Side-chain replacements in a minibinder for a DUF2946 family protein

The target is a DUF2946 family protein from Oxalobacteraceae, or possibly one domain of it. Its site consists of beta strands and neighbouring loops, and the binder, 64 residues long, meets it with one strand and three helices. All structures and binding effects here come from computation, and none is an experimental finding.

Target sequence: MDQIVLQAMQKWPNVPHCHGWLGLDARGAWRMRDETAQRQNLPGDKIMHIALVGFINRNYKADEQGCWYFQNGPQRVYVDLALTPYIAHTDPLQGYVLQTGEAMGAIEAVMLTEEGRLLLIAA

Starting binder sequence: SIELPTEKEFMELMEEKGKKEVFLVNLDPTKEEIDAVIELLKENGVSEEVRKRVKKALKKRLAQ

Folding the sequences together gives this model.
């Protein structure tokens, strides 16, 4: 987590959290869900700003209840997950890379869904 | 080696490990990446039977 984010959390510890505005789709794209998308439960518009995506990825965590959020300074922005909190893709140089840019760890379990998707439990 | 669990076994493992240090990951290859996925599974000790089923399932899904 970025140091400037940690400092903001200490300075403003009681900012109300945000729900519904940020999604992670099944392909690993971050999406901004405006009020219309939230009301209709639509995926939202793909976030194309590389710097913003990087900031989200560096400050992405689970809470104690297993809900995932982006720590936006003092405010937690909770993520609507289409599938799993991490989506891996192949990479010619690194093998497998998560949507966060991190390398995937060792595989401990494998599952196939009815739709033909591959779910992994990785370290 | 790694074999396919039942759905119940996988969900139980996911709940236990997803709350700790283990990441729940959806692997989303392109059609051209299928062989790379199968090799990754082999390197991680996934059985040949499981790898054959995964390859067939990925080919079917990505052909759409």

The binder's strand pairs with the target's Tyr86 to Ala88 on one side and Leu118 to Ala122 on the other. Every replacement is made in the binder and compared with the working design, the best one so far.

Does Glu33Asn weaken or strengthen binding to the target? Prediction: it weakens binding. Glu33, in the binder's second helix, hydrogen-bonds to the target's Thr90. Asparagine is shorter and uncharged and may not preserve that bond, but this design has no reliable modelled pose in which to check. The starting sequence remains the working design.

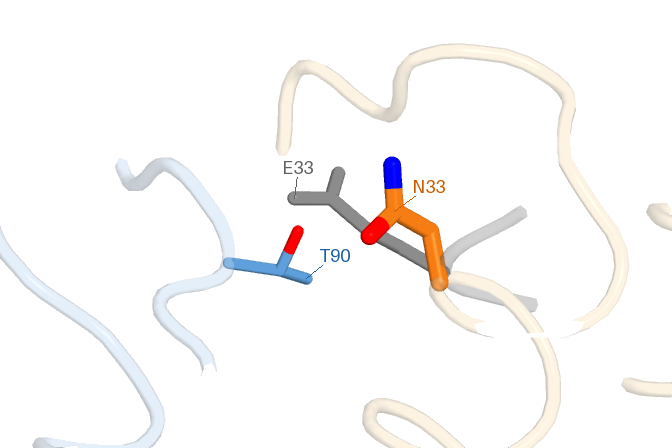
Glu33Asn beside the target's Thr90, with the old side chain in gray, the new one in orange and target residues in blue. Here and below, any dashes link polar atoms that lie close in one sampled model; the discussion ignores those that don't recur across predictions.

Is the interaction with the target likely to be reinforced by Phe23Gln? Prediction: yes, likely reinforced. On the binder's strand, glutamine keeps phenylalanine's contact with the target's Tyr86 and the backbone hydrogen bond to Ala122, while its packing moves from Ala123 to Ala122. The binder's Asn26 also gains contacts with the target's Leu83 and Thr84, so a flexible, neutral side chain may let the strand settle better. Phe23Gln enters the working design.

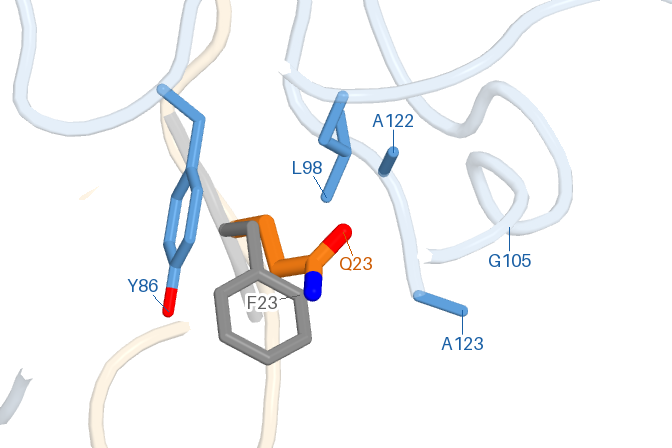
Phe23Gln with the target's Tyr86, Leu98, Ala122 and Ala123.

Relative to the working design, would Lys17Tyr be expected to raise or lower binding? Prediction: neither; binding would likely be unchanged. Lys17, in the binder's first helix, forms a salt bridge with the target's Glu108. Tyrosine gives up the charge pair but rests against both Glu108 and Ile121, which may compensate. Lys17 stays.

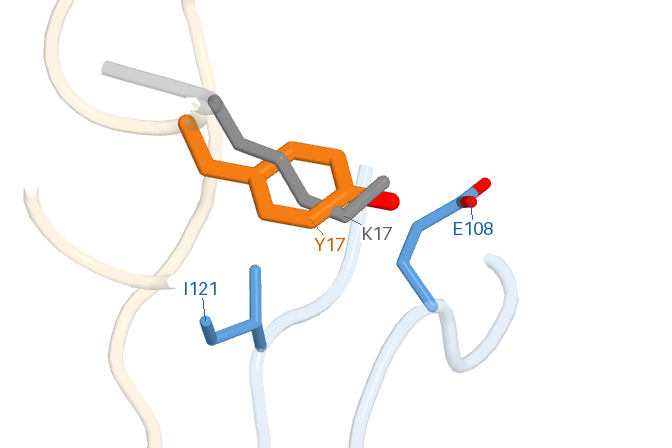
Lys17Tyr with the target's Glu108 and Ile121.

Do Gln23His, Asn26His and Leu27Ile together weaken the interaction? Prediction: no, it is essentially unaffected. All three lie on the binder's strand. His23 adds a hydrogen bond to the backbone of the target's Ala123, and His26 spreads onto the target's Ile87, Arg117 and Leu119. Ile27, however, loses leucine's packing against the target's Ala88 and Leu118. Gains and losses may cancel, and none of the three is adopted here.

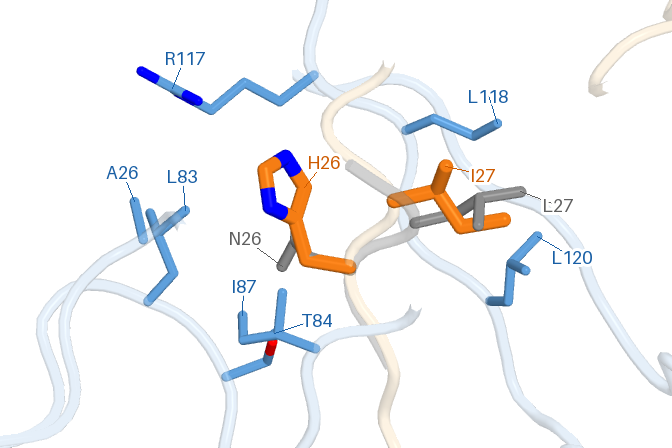
Asn26His and Leu27Ile with the target's Leu83, Thr84, Ile87, Arg117, Leu118 and Leu120.

Suppose Gln23Asp were present. Would the design become a poorer binder? Prediction: yes, a much poorer one. Aspartate loses glutamine's packing on the target's Tyr86 and Ala122, along with the backbone bond to Ala122, and merely grazes Leu120. A short, charged side chain with little preference for strands probably unsettles this end of the pairing. Gln23 stays.

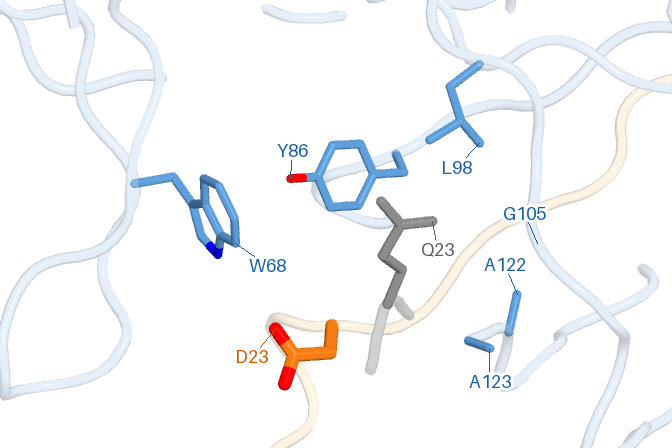
Gln23Asp with the target's Trp68, Tyr86, Leu98, Ala122 and Ala123.

Do Phe10Leu, Asp28Asn and Leu58Met together weaken or strengthen binding? Prediction: they weaken it greatly. In the working design, Phe10 covers the target's Ala109, Met111, Leu119 and Ile121, Asp28 forms a salt bridge with the target's Arg27, and Leu58 hardly reaches the target. Less hydrophobic coverage or the lost charge could matter, but no dependable pose emerges and no single replacement can be blamed. All three are dropped.

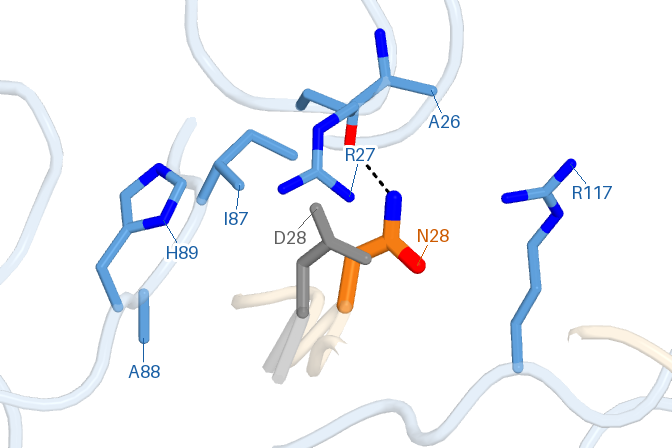
Asp28Asn with the target's Arg27, Ala88, His89 and Arg117.

Is the interaction likely to be reinforced by Asn26His alone? Prediction: yes, likely reinforced. Histidine keeps the strand's backbone bonds to the target's Thr84, Tyr86 and Ala88. It gives up asparagine's side-chain bond to Thr84 but bonds to the backbone of the target's Ala26 and adds packing against its Arg117 and Leu119. The larger polar ring seems to fill this space better, which suggests that Gln23His, Leu27Ile or both offset its benefit earlier. Asn26His joins the working design.

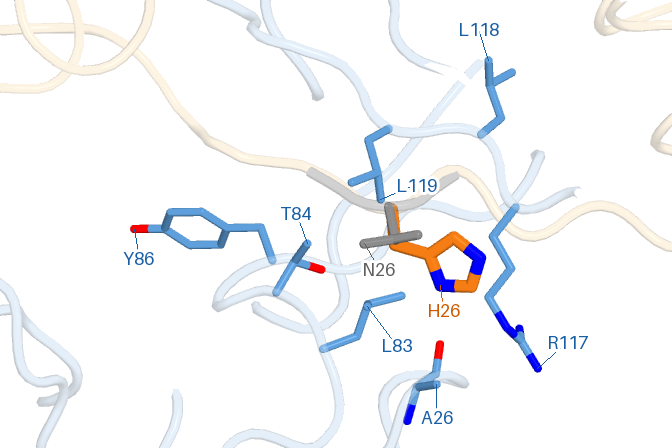
Asn26His with the target's Ala26, Leu83, Thr84, Arg117 and Leu119.

Would Leu27Val, Glu33Phe and Leu40His together be expected to raise or lower binding? Prediction: lower it sharply, most likely. The binder's Leu27 normally sits among the target's Ala88, Tyr96, Leu118 and Leu120, while its Glu33 bonds to Thr90 and its Leu40 lies against Tyr96 and Ile107. The replacements shrink one hydrophobic side chain, remove a hydrogen-bonding group and make another side chain polar. Any of these could hurt, and the pose is too uncertain to say which does. None is kept.

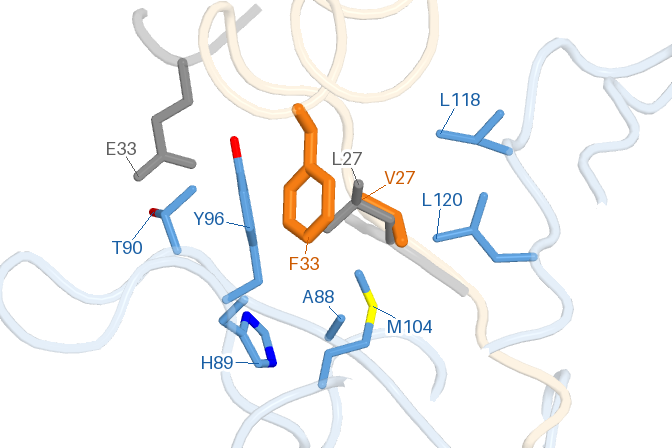
Leu27Val and Glu33Phe with the target's Ala88, Thr90, Tyr96, Leu118 and Leu120.

Do Pro5Gln, Phe10Met and Lys17Glu together weaken the interaction? Prediction: no, the interaction tightens. Unlike proline, Gln5 has a backbone NH, and this loop residue now makes a backbone hydrogen bond with the target's Val110. Met10 keeps phenylalanine's contacts with the target's Met111, Leu119 and Ile121, leaving Ala109 and Val110 but reaching Leu120. Glu17 trades a salt bridge for a like charge near the target's Glu108, which looks unfavorable in itself. The gain belongs to the set, and all three enter the working design.

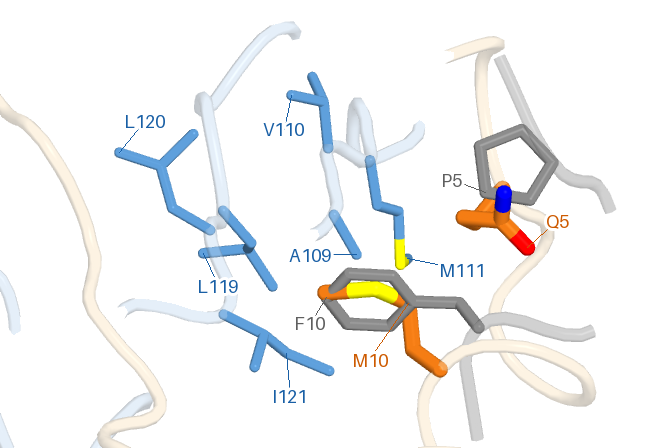
Phe10Met and Pro5Gln with the target's Val110, Met111, Leu119, Leu120 and Ile121.

Suppose Val25Ala were present. Would the design become a poorer binder? Prediction: yes, a poorer one. From the middle of the binder's strand, valine touches the target's Tyr86, Ile87, Ala88, Leu98 and Met104. Alanine keeps the backbone bond to the target's Leu120 but packs only against Tyr86, probably leaving a hydrophobic space underfilled. Val25 stays.

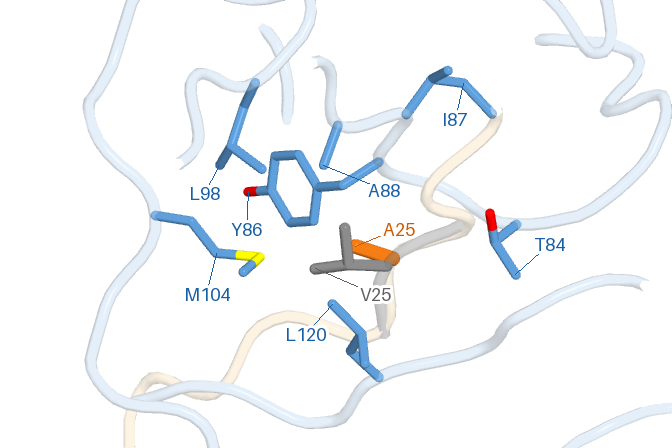
Val25Ala with the target's Tyr86, Ile87, Ala88, Leu98, Met104 and Leu120.

Does Ala57Met weaken or strengthen binding? Prediction: neither; it holds steady. In the binder's third helix, methionine retains alanine's contact with the target's Leu112 and extends to Gly116. There seems to be room for the longer side chain but little to gain from it. Ala57 stays.

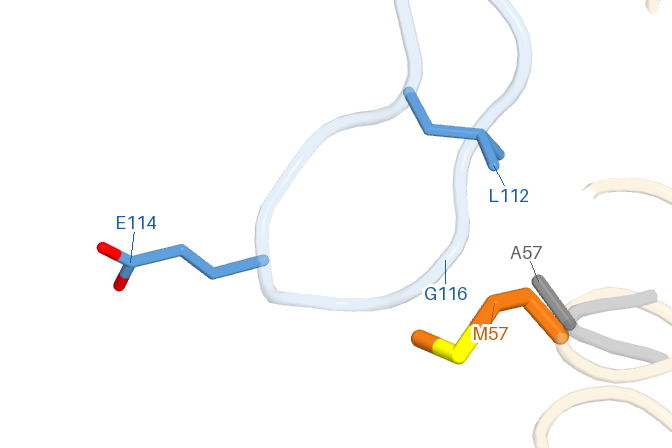
Ala57Met with the target's Leu112, Glu114 and Gly116.

Is the interaction likely to be reinforced by Arg61Tyr? Prediction: no, likely left as is. Arg61, late in the binder's third helix, hydrogen-bonds to the backbone of the target's Gly116 but sits near the like charge of Arg117. Tyrosine packs against both, removes the like charge and bonds to Arg117 instead of Gly116. The exchange appears to be an even one, and Arg61 stays.

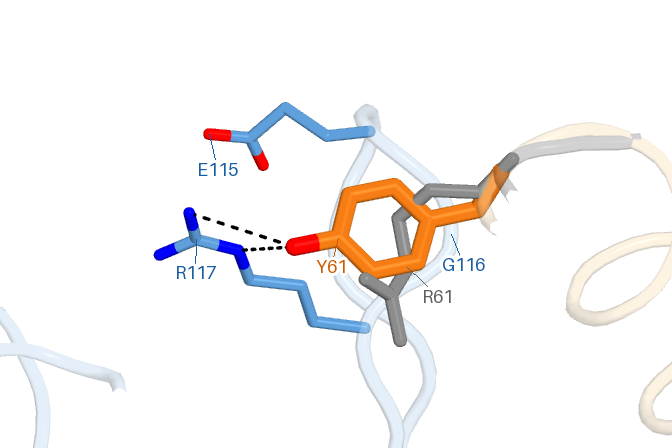
Arg61Tyr with the target's Glu115, Gly116 and Arg117.

Would Val54Phe be expected to raise or lower binding? Prediction: lower it substantially, most likely. Valine, also in the binder's third helix, fits against the target's Leu112 and Leu118. Phenylalanine leaves Leu112 for Arg117, and the binder's His26 loses its bond to the target's Ala26. The ring is probably too bulky for this spot and disturbs the surrounding fit. Val54 stays.

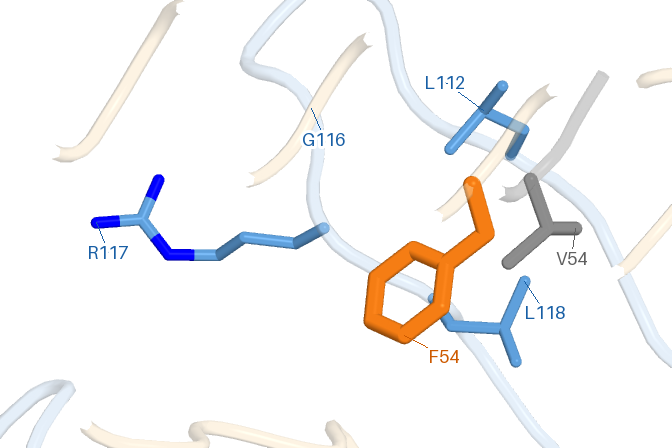
Val54Phe with the target's Leu112, Arg117 and Leu118.

Does Leu41Gln weaken the interaction? Prediction: yes, it weakens it greatly. Leu41, in the binder's second helix, only brushes the target's Ile107, Val110, Leu118 and Leu120, and glutamine brushes Tyr96 and Leu118. Such light contacts alone do not explain so large a loss. A polar amide may be poorly tolerated in these hydrophobic surroundings, where the binder's Leu27 also loses its packing on the target's Leu120. Leu41 stays.

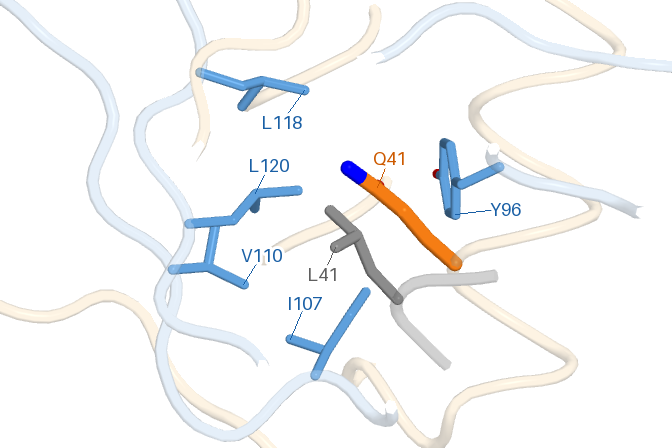
Leu41Gln with the target's Tyr96, Ile107, Val110, Leu118 and Leu120.

Suppose Leu24Met were present. Would the design become a poorer binder? Prediction: no, about as good as before. At this position on the binder's strand, both side chains rest on the target's Thr84 and Pro85, and the backbone bond to Tyr86 persists. Two hydrophobic residues of similar size seem to serve equally well. Leu24 stays.

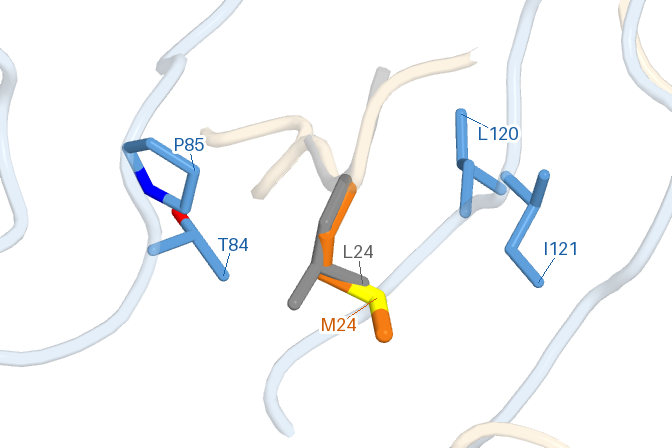
Leu24Met with the target's Thr84, Pro85, Leu120 and Ile121.

Do Glu7Met, Glu21Lys and Val37Ala together weaken or strengthen binding? Prediction: they weaken it greatly. Met7 touches the target's Met111 as glutamate does, and position 21 scarcely meets the target with either charge. Ala37 loses valine's packing against the target's Tyr96, and the binder's Val54 loses contact with the target's Leu112. Reduced packing is a plausible cause, though Val37Ala is not tested alone. The working design is unchanged.

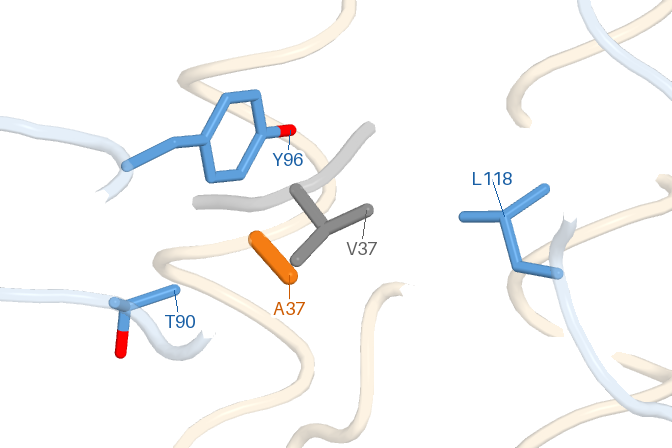
Val37Ala with the target's Thr90, Tyr96 and Leu118.

Is the interaction likely to be reinforced by Val25Pro, Glu33Ala and Arg61Phe together? Prediction: no, likely severely undermined. The binder shifts on the target. Pro25, which lacks a backbone NH, loses the bond to the target's Leu120 and now lies against its Arg27, Ile87 and His89. Ala33 loses the bond to the target's Thr90, and Phe61 loses the one to Gly116. Disrupted strand pairing is a likely contributor, but the three effects cannot be separated. None is kept.

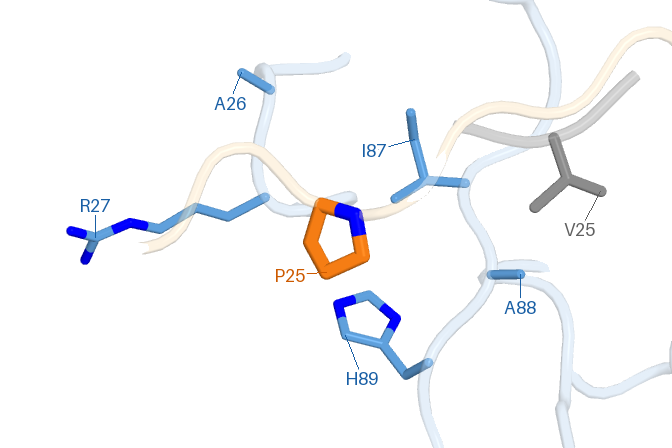
Val25Pro with the target's Ala26, Arg27, Ile87, Ala88 and His89, the old binder being laid onto the new pose.

The best design overall carries Pro5Gln, Phe10Met, Lys17Glu, Phe23Gln and Asn26His. It is predicted to bind far better than the starting design, with a confidently modelled interface.

Final binder sequence: SIELQTEKEMMELMEEEGKKEVQLVHLDPTKEEIDAVIELLKENGVSEEVRKRVKKALKKRLAQ

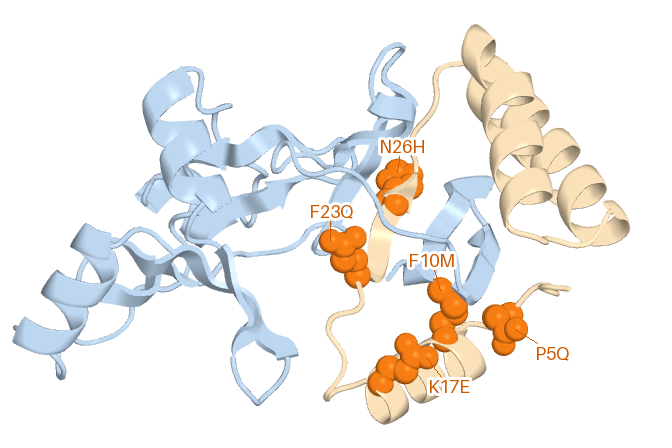
The whole final complex, with the target in pale blue, the binder in pale orange and the side chains that differ from the start as orange spheres.

For this target, the predictions favor an intact binder strand at positions 23 to 27, paired by backbone hydrogen bonds on both sides. Along it they favor neutral glutamine at 23, leucine or methionine at 24, valine at 25 and histidine at 26, with leucine retained at 27. Around the strand they favor glutamate at 33 facing the target's Thr90, leucine at 41, and compact valine at 54 against the target's Leu112 and Leu118. Gln5 and Met10, with Glu17, are supported only as a set, and the case for keeping Asp28, Val37 and Leu40 likewise rests on contacts and combined replacements. Binder positions 17, 57 and 61 appear more tolerant.

The predictions argue against aspartate at binder position 23, alanine and probably proline at 25, asparagine at 33, a polar side chain at 41 and a bulky ring at 54.